# Changing a nanobody against the CipC-like antibiotic response protein

Our target was the CipC-like antibiotic response protein: MGFFDDDSHQARAHQEYHNLDHSNEEHKSKFSHELVAGAASWESMRAYEHHCEKNGKPASHAHAKELLAGFAGAFVDKEFESKGLDFLDKERAKHHAKQQVEEASRREYY

Our starting nanobody, numbered sequentially along its chain, was: EVQLVESGGGLVQPGGSLRLSCAASGFMFDMYSMGWFRQAPGQEREFVALIKNGGDGTDYSDSAKGRFTISRDNAKNTVYLQMNSLKPEDTGVYFCAANIFGTTADDFTDAYYWGQGTQVTVSS

This is the structural model for those sequences.
């Protein structure tokens, strides 16, 4: 996996998030903004890799960070919207997702 | 694990209808454009229909226009293909595909995820 190892917190968060049923009341307590953020950051890295395969890498780390933050925010927004996750703190999830993708991207440029 | 699982195929007489479903799991379905492709024996896989991640953008092959309708339910992570007025030429294996940046049939030739397919047979 590009920026995240298969045993990273993000890979585990992604797997756990997609094993939960957002409409199941017994699963609600297992959701957290950290879980959603980890899953969204993992998804954002995959989207970024596909983007780069099609369009080439951004010219600088600053441009890469902007693109990744955009993906991370969009993934969180879309999941909250479509899965009814209003019981969670969306802004904290977005913040954490953006931080994770920004940290992961440093290895590509430094 | 990412999965796209097609269902709803079967044997149907000409003029009949089928509704295909594609259940997605293991990824954030909402951000993805979804498509249906089909492949007859000995033929290349061909585009049938796509639906954009917003749900209001659709495109169809010439052979599907007016007969097939693609739709999606983001809460259920499912995309559908309603097939009406089926013809023997529609026979083939129907595949679901997902692509995050694609808005055209050509964008799906290297789609990110593919299902295993469901058989549709239109025969008298």
């Amino acid at each position: 996996m590009g920026f995240f190892d298969d045993d990273s917190h993000q890979a585990r968060a992604h797997q756990e998030y997609h094993n939960l049923d957002h409409s199941n009341e017994e699963h609600k307590s297992k959701f957290s903004h950290e879980l959603v953020a980890g899953a969204a950051s993992w998804e954002s890295m995959r989207a970024y890799e596909h983007h780069c395969e099609k369009n080439g890498k951004p010219a600088s780390h600053a441009h890469a960070k902007e693109l990744l933050a955009g993906f991370a925010g969009a993934f969180v927004d879309k999941e909250f919207e479509s899965k009814g996750l209003d019981f969670l703190d969306k802004e904290r999830a977005k913040h954490h997702a953006k931080q994770q993708v920004e940290e992961a991207s440093r290895r590509e440029y430094y | 694990e990412v999965q796209l699982v097609e269902s709803g195929g079967g044997l149907v007489q000409p003029g009949g209808s089928l509704r295909l479903s594609c259940a997605a799991s293991g990824f954030m379905f909402d951000m993805y454009s979804m498509g249906w492709f089909r492949q007859a024996p000995g033929q290349e896989r061909e585009f049938v229909a796509l639906i954009k991640n917003g749900g209001d953008g659709t495109d169809y092959s010439d052979s599907a226009k007016g007969r097939f309708t693609i739709s999606r339910d983001n809460a259920k992570n499912t995309v559908y293909l309603q097939m009406n007025s089926l013809k023997p030429e529609d026979t083939g294996v129907y595949f679901c595909a997902a692509n995050i940046f694609g808005t055209t049939a050509d964008d799906f030739t290297d789609a990110y995820y593919w299902g295993q397919g469901t058989q549709v047979t239109v025969s008298s």

Every structure and effect here was predicted, and nothing rests on a binding measurement.

## Glycine 26 to arginine

We began in the binder's CDR1 loop, changing glycine 26 to arginine, and predicted affinity fell. The glycine backbone had hydrogen-bonded to target His14. The variant could not be placed reliably, so the cause stayed unclear. The starting design remained the parent, our best design so far.

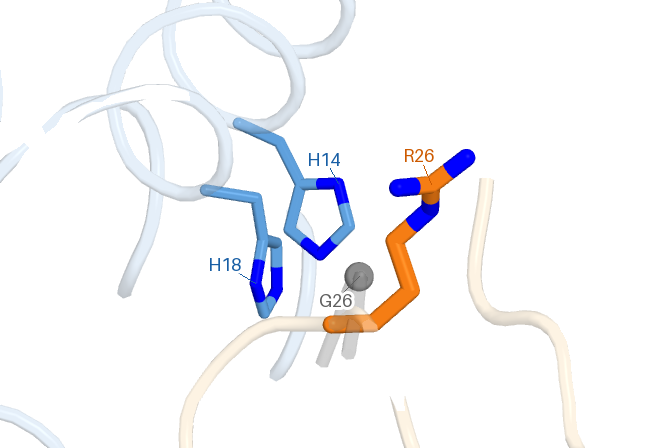
Glycine 26 to arginine, with the old residue in gray, the new side chain in orange, and target His14 and His18 in blue. In every panel, a dashed line is a polar contact in that particular model; the text follows the consensus of the predictions, so the two can differ.

## Phenylalanine 27 to isoleucine

Next door, phenylalanine 27 to isoleucine raised predicted affinity and gave us a new parent. Phenylalanine had only grazed target His14, His18 and Glu43, and isoleucine grazed the last two. Meanwhile, binder Asp30 lost an unfavorable approach to target Glu79, along with its hydrogen bond to Ser82 and salt bridge to Lys83. Relief of charge repulsion may have outweighed those lost bonds.

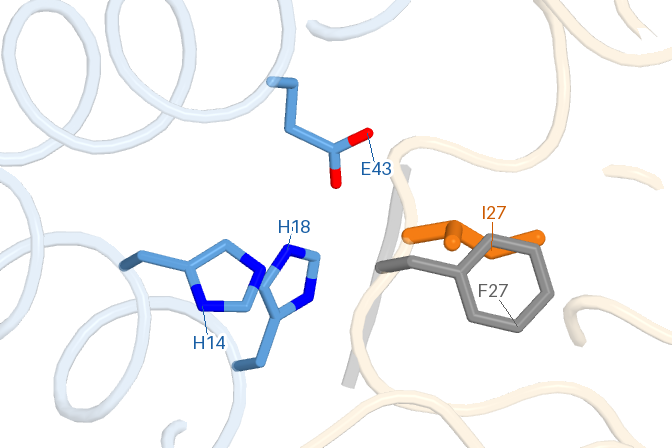
Phenylalanine 27 to isoleucine, beside target His14, His18 and Glu43.

## Isoleucine 27 to glutamine, methionine 31 to leucine

With these two CDR1 changes, predicted affinity fell sharply. In the parent, Ile27 had made little contact, while Met31 lay against target Ala74, Phe75 and Lys78. No dependable complex emerged, and we could not separate the added polarity at 27 from the added branching at 31.

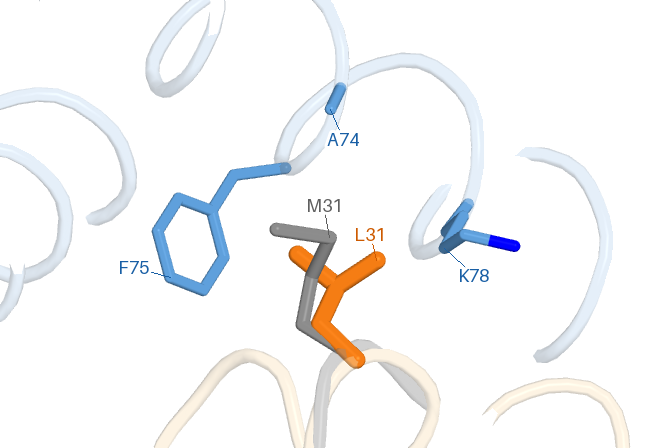
Methionine 31 to leucine, overlaid on the parent's pose near target Ala74, Phe75 and Lys78.

## Methionine 28 to asparagine, aspartate 30 to leucine

This step brought a large fall in predicted affinity. Binder Met28 had nestled among target Tyr17, Ala39, Ala40, Glu43, Phe75 and Glu79, and binder Asp30 had rested on Lys78 and Ser82. Short, polar asparagine plausibly filled methionine's space poorly, but the variant's placement was uncertain and either change could have mattered.

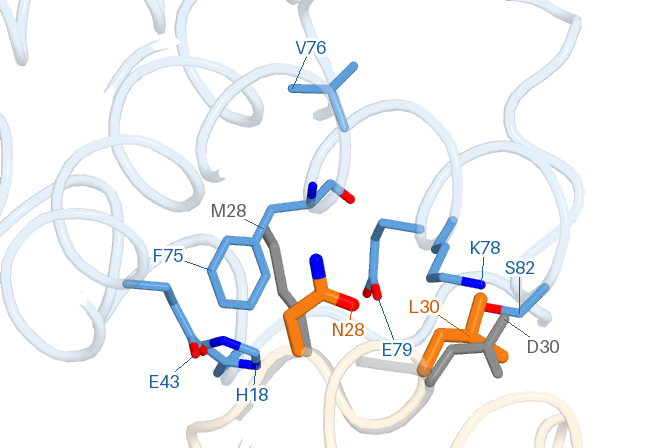
Methionine 28 to asparagine and aspartate 30 to leucine, overlaid on the parent's pose near target Glu43, Phe75, Lys78, Glu79 and Ser82.

## Isoleucine 27 to arginine, tyrosine 112 to asparagine

Predicted affinity dropped steeply for this pair, and no trustworthy pose remained. Tyr112, in the binder's CDR3 loop, had leaned on target His50. Losing that ring could have hurt, as could putting a long, charged side chain in place of binder Ile27.

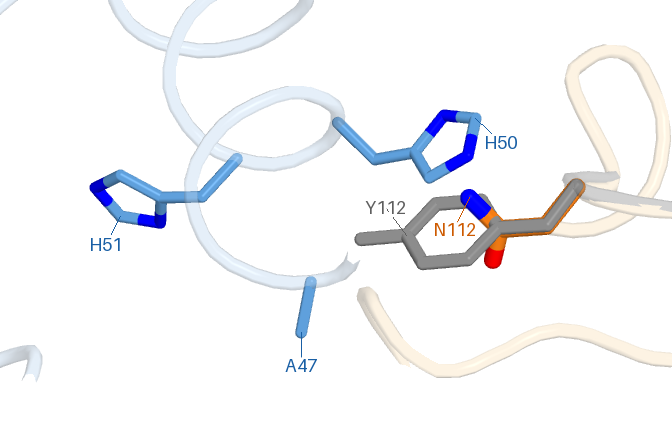
Tyrosine 112 to asparagine, overlaid on the parent's pose near target Ala47, His50 and His51.

## Methionine 28 to histidine, phenylalanine 101 to leucine

Here predicted affinity fell far below the parent's. Binder Met28 had filled the site between target Tyr17 and Phe75, while Phe101 in CDR3 had met target His51 and Phe71. Histidine is stiffer and more polar than methionine, and leucine offers less surface than phenylalanine. Either might have spoiled the fit, though we had no reliable structure to check.

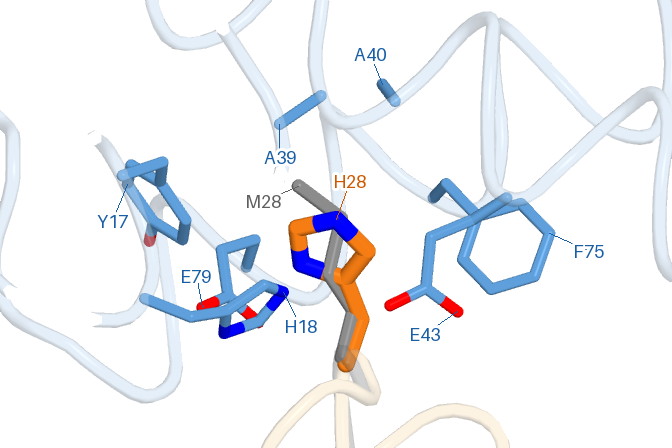
Methionine 28 to histidine, overlaid on the parent's pose among target Tyr17, Ala39, Ala40, Glu43 and Phe75.

## Aspartate 30 to glutamate, tyrosine 32 to lysine

Together, these CDR1 changes lowered predicted affinity greatly and left the pose unresolved. Binder Asp30 had sat against target Lys78 and Ser82, and binder Tyr32 had hydrogen-bonded to target Glu43. You might expect lysine to suit that glutamate, but charge pairing also needs the right geometry. The longer acid at 30 was an equally possible cause.

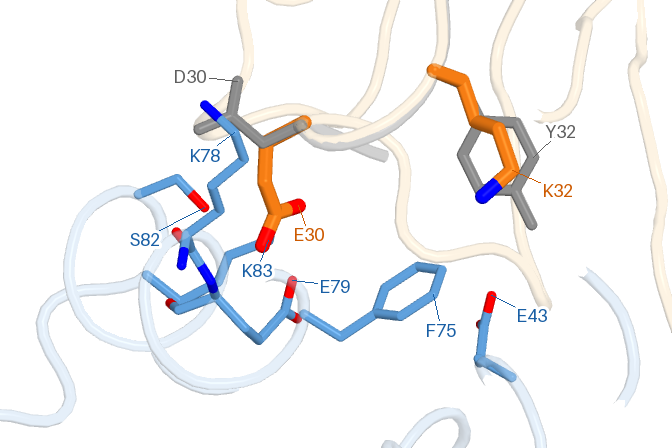
Aspartate 30 to glutamate and tyrosine 32 to lysine, overlaid on the parent's pose near target Glu43, Phe75, Lys78 and Ser82.

## Isoleucine 27 to threonine

On its own, isoleucine 27 to threonine caused a steep fall in predicted affinity, with no convincing complex. Isoleucine's faint contacts with target His18 and Glu43 hardly explained so much. Perhaps a hydrophobic side chain here supported the shape of CDR1, which would also fit the glutamine and arginine variants.

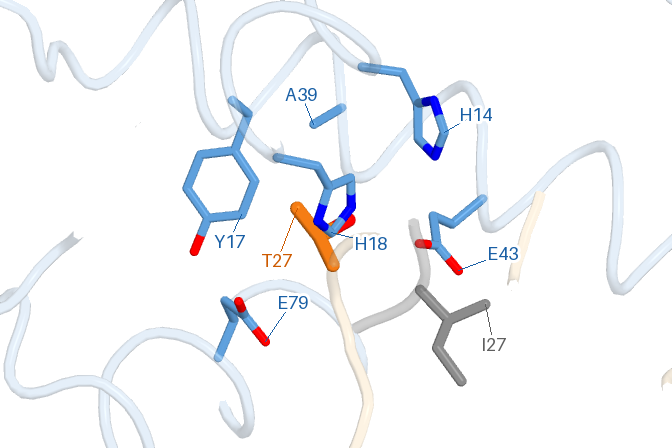
Isoleucine 27 to threonine, overlaid on the parent's pose near target His14, His18 and Glu43.

## Glycine 26 to leucine

When the change was glycine 26 to leucine, predicted affinity plunged. The parent's backbone hydrogen bond to target His14 could no longer be assessed, because the binder had no settled position. A purely hydrophobic side chain may have been a poor match for the target's histidines there.

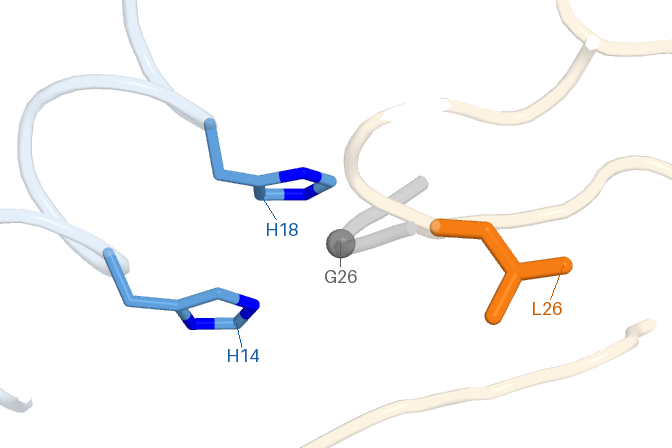
Glycine 26 to leucine, beside target His14 and His18.

## Glycine 26 to threonine, aspartate 110 to tryptophan

This combination sent predicted affinity far down. Binder Gly26 had bonded to target His14, and Asp110 in CDR3 had just brushed target Lys54. Threonine restricts the backbone, and tryptophan trades a negative charge for bulk, but without a credible pose we could blame neither individually.

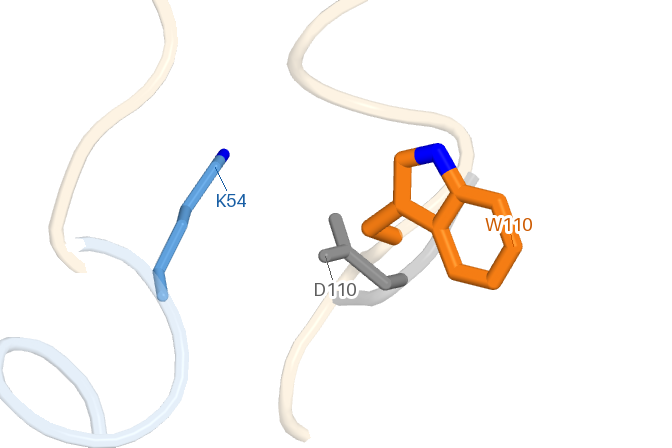
Aspartate 110 to tryptophan, overlaid on the parent's pose near target Lys54.

## Methionine 31 to leucine, tyrosine 112 to aspartate

A large fall in predicted affinity followed these changes, and the binding arrangement became uncertain. Binder Met31 had covered target Ala74, Phe75 and Lys78, and binder Tyr112 had touched His50. Leucine at 31 had now appeared in two heavy losses, which made it a suspect, though both times it had company.

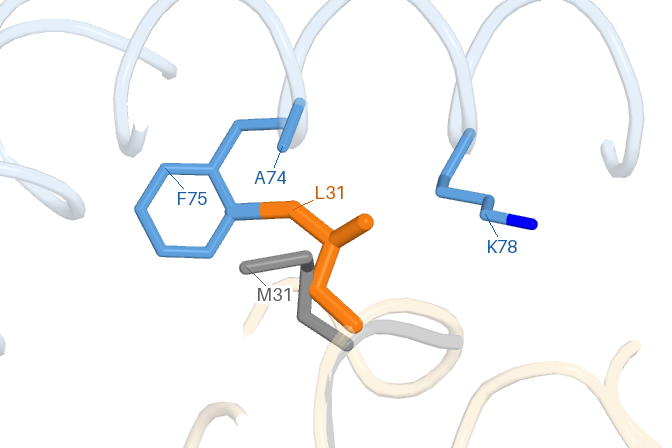
Methionine 31 to leucine, beside target Ala74, Phe75 and Lys78.

## Isoleucine 27 to phenylalanine, methionine 31 to isoleucine

Predicted affinity fell heavily at this step, and no reliable pose was found. Recall that the starting binder had formed an interface with Phe27, so the evidence pointed to Ile31. Methionine's flexible, unbranched chain probably fitted against target Ala74, Phe75 and Lys78 in a way that branched chains could not.

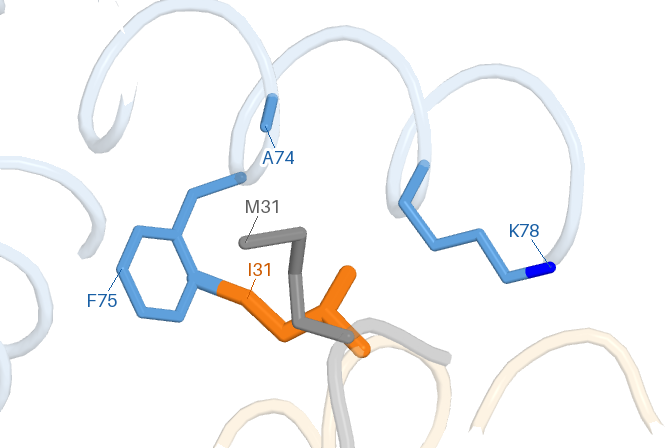
Methionine 31 to isoleucine, beside target Ala74, Phe75 and Lys78.

## Glycine 26 to histidine

Changing glycine 26 to histidine left predicted affinity about level, so the parent stayed. Histidine kept the backbone bond to target His14 and added packing against His18. Elsewhere, binder Asp30 gained a hydrogen bond to target Ser82, binder Tyr112 gained one to the Ala47 backbone, and binder Ile100 met target Phe75. Notice that the extra contacts brought no clear benefit.

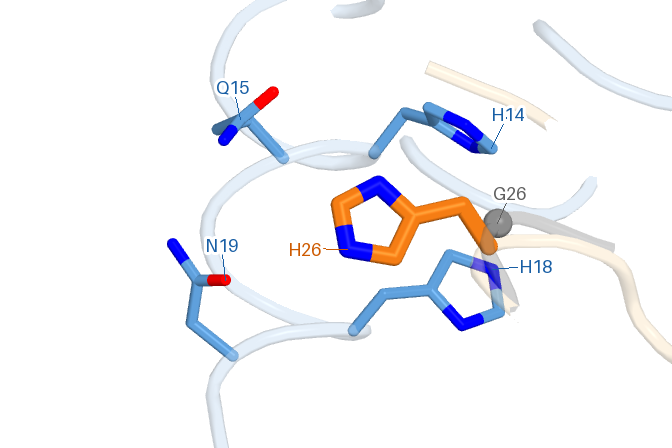
Glycine 26 to histidine, beside target His14, Gln15, His18 and Asn19.

## Glycine 26 to arginine, aspartate 30 to serine

With this pair, predicted affinity rose sharply, and both changes entered the parent. Binder Arg26 exchanged the backbone bond to target His14 for packing on His18 and a hydrogen bond to Asn19. Where aspartate had rested on target Lys78 and Ser82, binder Ser30 hydrogen-bonded to the Lys78 backbone. Binder Ile100 lost contact with target Ala47.

Remember that arginine alone had lowered predicted affinity in the starting design. Its effect may therefore have depended on Ile27 or Ser30, or serine may have supplied much of the gain by removing a negative charge near target Glu79.

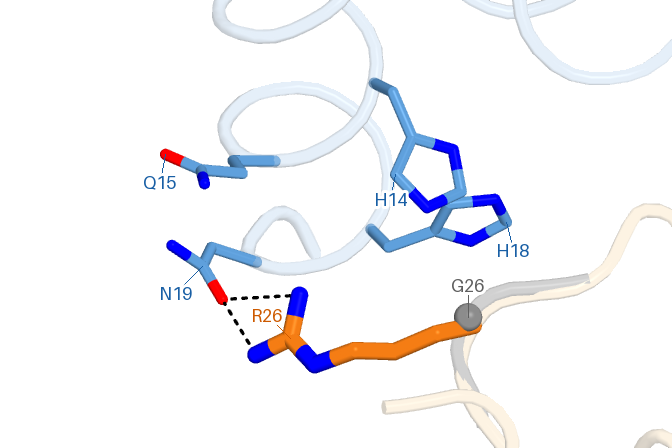
Glycine 26 to arginine, beside target His14, Gln15, His18 and Asn19.

## Methionine 28 to threonine, serine 30 to aspartate

Against the new parent, these changes lowered predicted affinity. Binder Thr28 kept the backbone bond to target Glu43 and added hydrogen bonds to Glu43 and Glu79, but no longer reached Tyr17, Ala39 or Ala40. Binder Asp30 lost serine's bond and only skimmed target Lys78 and Ser82. The binder's Tyr32 gained a bond to target Glu43, while its framework residues Asn74 and Asn77 let go of target Lys83. The new polar contacts apparently did not repay these combined losses.

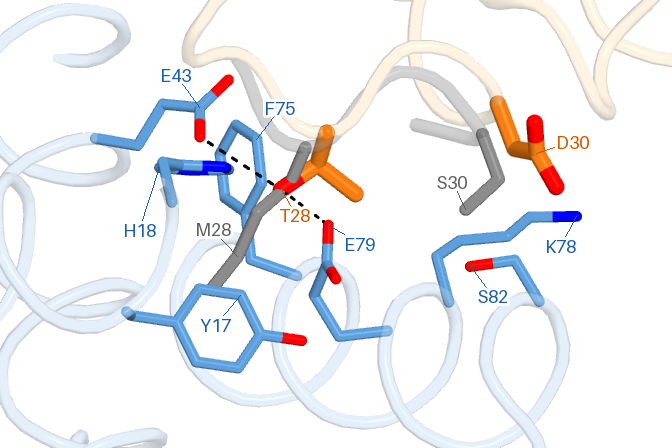
Methionine 28 to threonine and serine 30 to aspartate, near target Tyr17, Glu43, Phe75, Lys78 and Glu79.

## Arginine 26 to tyrosine

Predicted affinity held roughly steady for arginine 26 to tyrosine, and the parent kept arginine. Tyrosine likewise lay against target His18 and hydrogen-bonded to Asn19, and it restored the backbone bond to His14. This suggested that packing and hydrogen bonding mattered more here than positive charge.

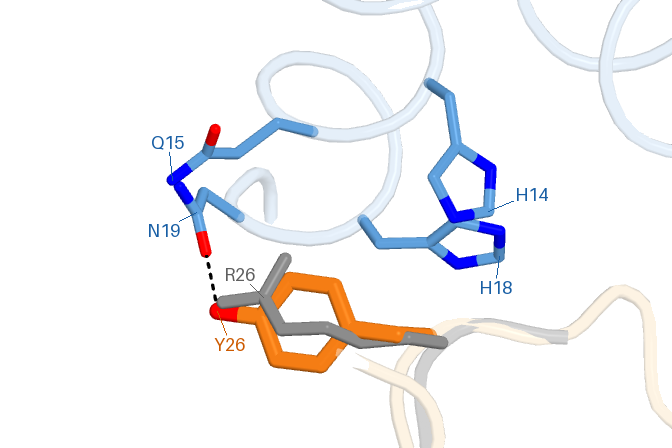
Arginine 26 to tyrosine, beside target His14, Gln15, His18 and Asn19.

## Serine 30 to phenylalanine, tyrosine 113 to aspartate

The result of this step was a fall in predicted affinity. Binder Phe30 rested on target Lys78 and Ser82 but gave up serine's hydrogen bond. In CDR3, Asp113 formed a salt bridge with target Arg46, which tyrosine had only grazed, and binder Tyr32 gained bonds to target Glu43 and Arg46. Losing serine's bond, or stripping water from the new aspartate, may have cost more than these contacts returned.

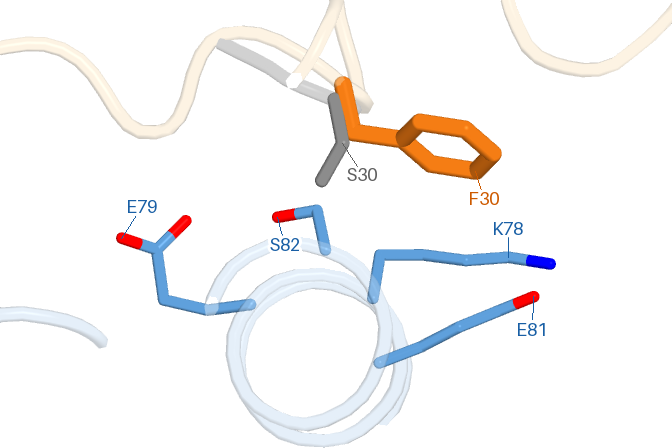
Serine 30 to phenylalanine, beside target Lys78, Glu79, Glu81 and Ser82.

## Arginine 26 to leucine

Arginine 26 to leucine cut predicted affinity drastically and left no dependable pose. Leucine's side chain could not replace arginine's hydrogen bond to target Asn19. Yet glycine had managed without that bond, so greasy, branched bulk was probably unwelcome in itself at this polar patch.

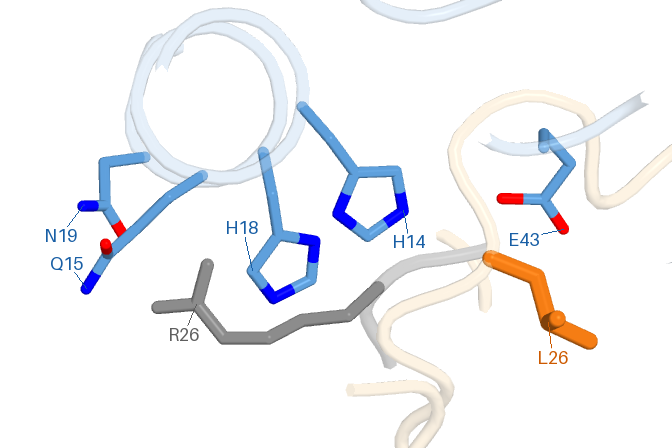
Arginine 26 to leucine, near target His14, Gln15, His18, Asn19 and Glu43.

## Aspartate 107 to leucine, tyrosine 112 to aspartate

Predicted affinity rose with these CDR3 changes, and both were kept. Binder Asp107 had made a backbone hydrogen bond to target Lys54, whereas leucine made no lasting contact. Binder Asp112 gave up tyrosine's contacts with target Ala47, stayed against His50 and formed a salt bridge with Lys54. The binder's Arg26 also gained a backbone bond to target Arg46, and its Tyr113 settled on target His50.

The salt bridge was a plausible contributor, though neither change was tested alone. Seeing Asp112 tolerated here also deepened our earlier suspicion of Leu31.

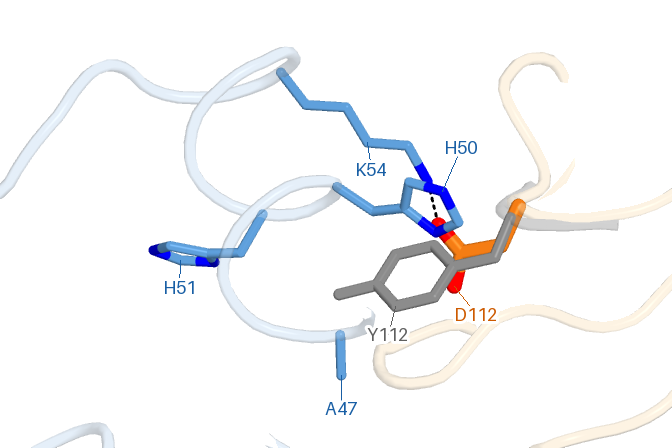
Tyrosine 112 to aspartate, beside target Ala47, His50, His51 and Lys54.

## The changes carried forward

That step gave the best design overall, with predicted affinity far above the start and a confidently modelled interface. It combined glycine 26 to arginine, phenylalanine 27 to isoleucine, aspartate 30 to serine, aspartate 107 to leucine and tyrosine 112 to aspartate.

Its sequence was: EVQLVESGGGLVQPGGSLRLSCAASRIMFSMYSMGWFRQAPGQEREFVALIKNGGDGTDYSDSAKGRFTISRDNAKNTVYLQMNSLKPEDTGVYFCAANIFGTTADLFTDADYWGQGTQVTVSS

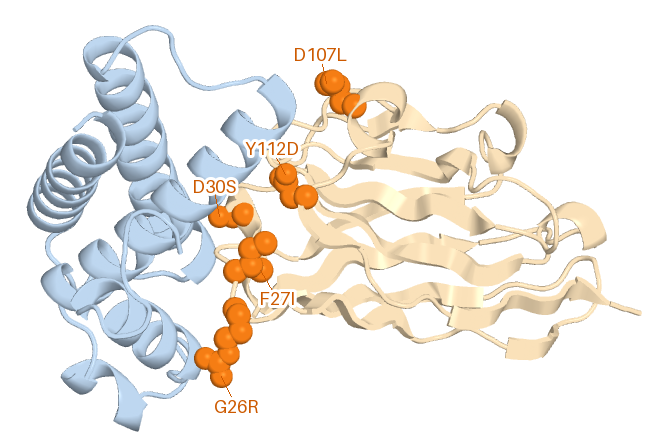
The whole final complex, with the target in pale blue, the binder in pale orange and the side chains that differ from the start as orange spheres.

So what did this target want? The predictions favored flexible, hydrophobic methionines at binder positions 28 and 31, both against target Phe75. Around them, they favored isoleucine at 27, small, neutral serine at 30 and, in that setting, arginine or tyrosine at 26 to pack and hydrogen-bond at target His18 and Asn19.

The favored binder also kept Tyr32, Ile100 and Phe101 on the aromatic surface formed by target His51, Phe71 and Phe75, and its framework Asn74 and Asn77 bonded to target Lys83. In CDR3, alongside Leu107, it offered an acid at 112 to target Lys54.

The predictions argued against leucine at binder position 26, polar residues at 27 and branched ones at 31. Less certainly, because those changes came in pairs, they also argued against replacing the binder's Met28, Tyr32 or Phe101.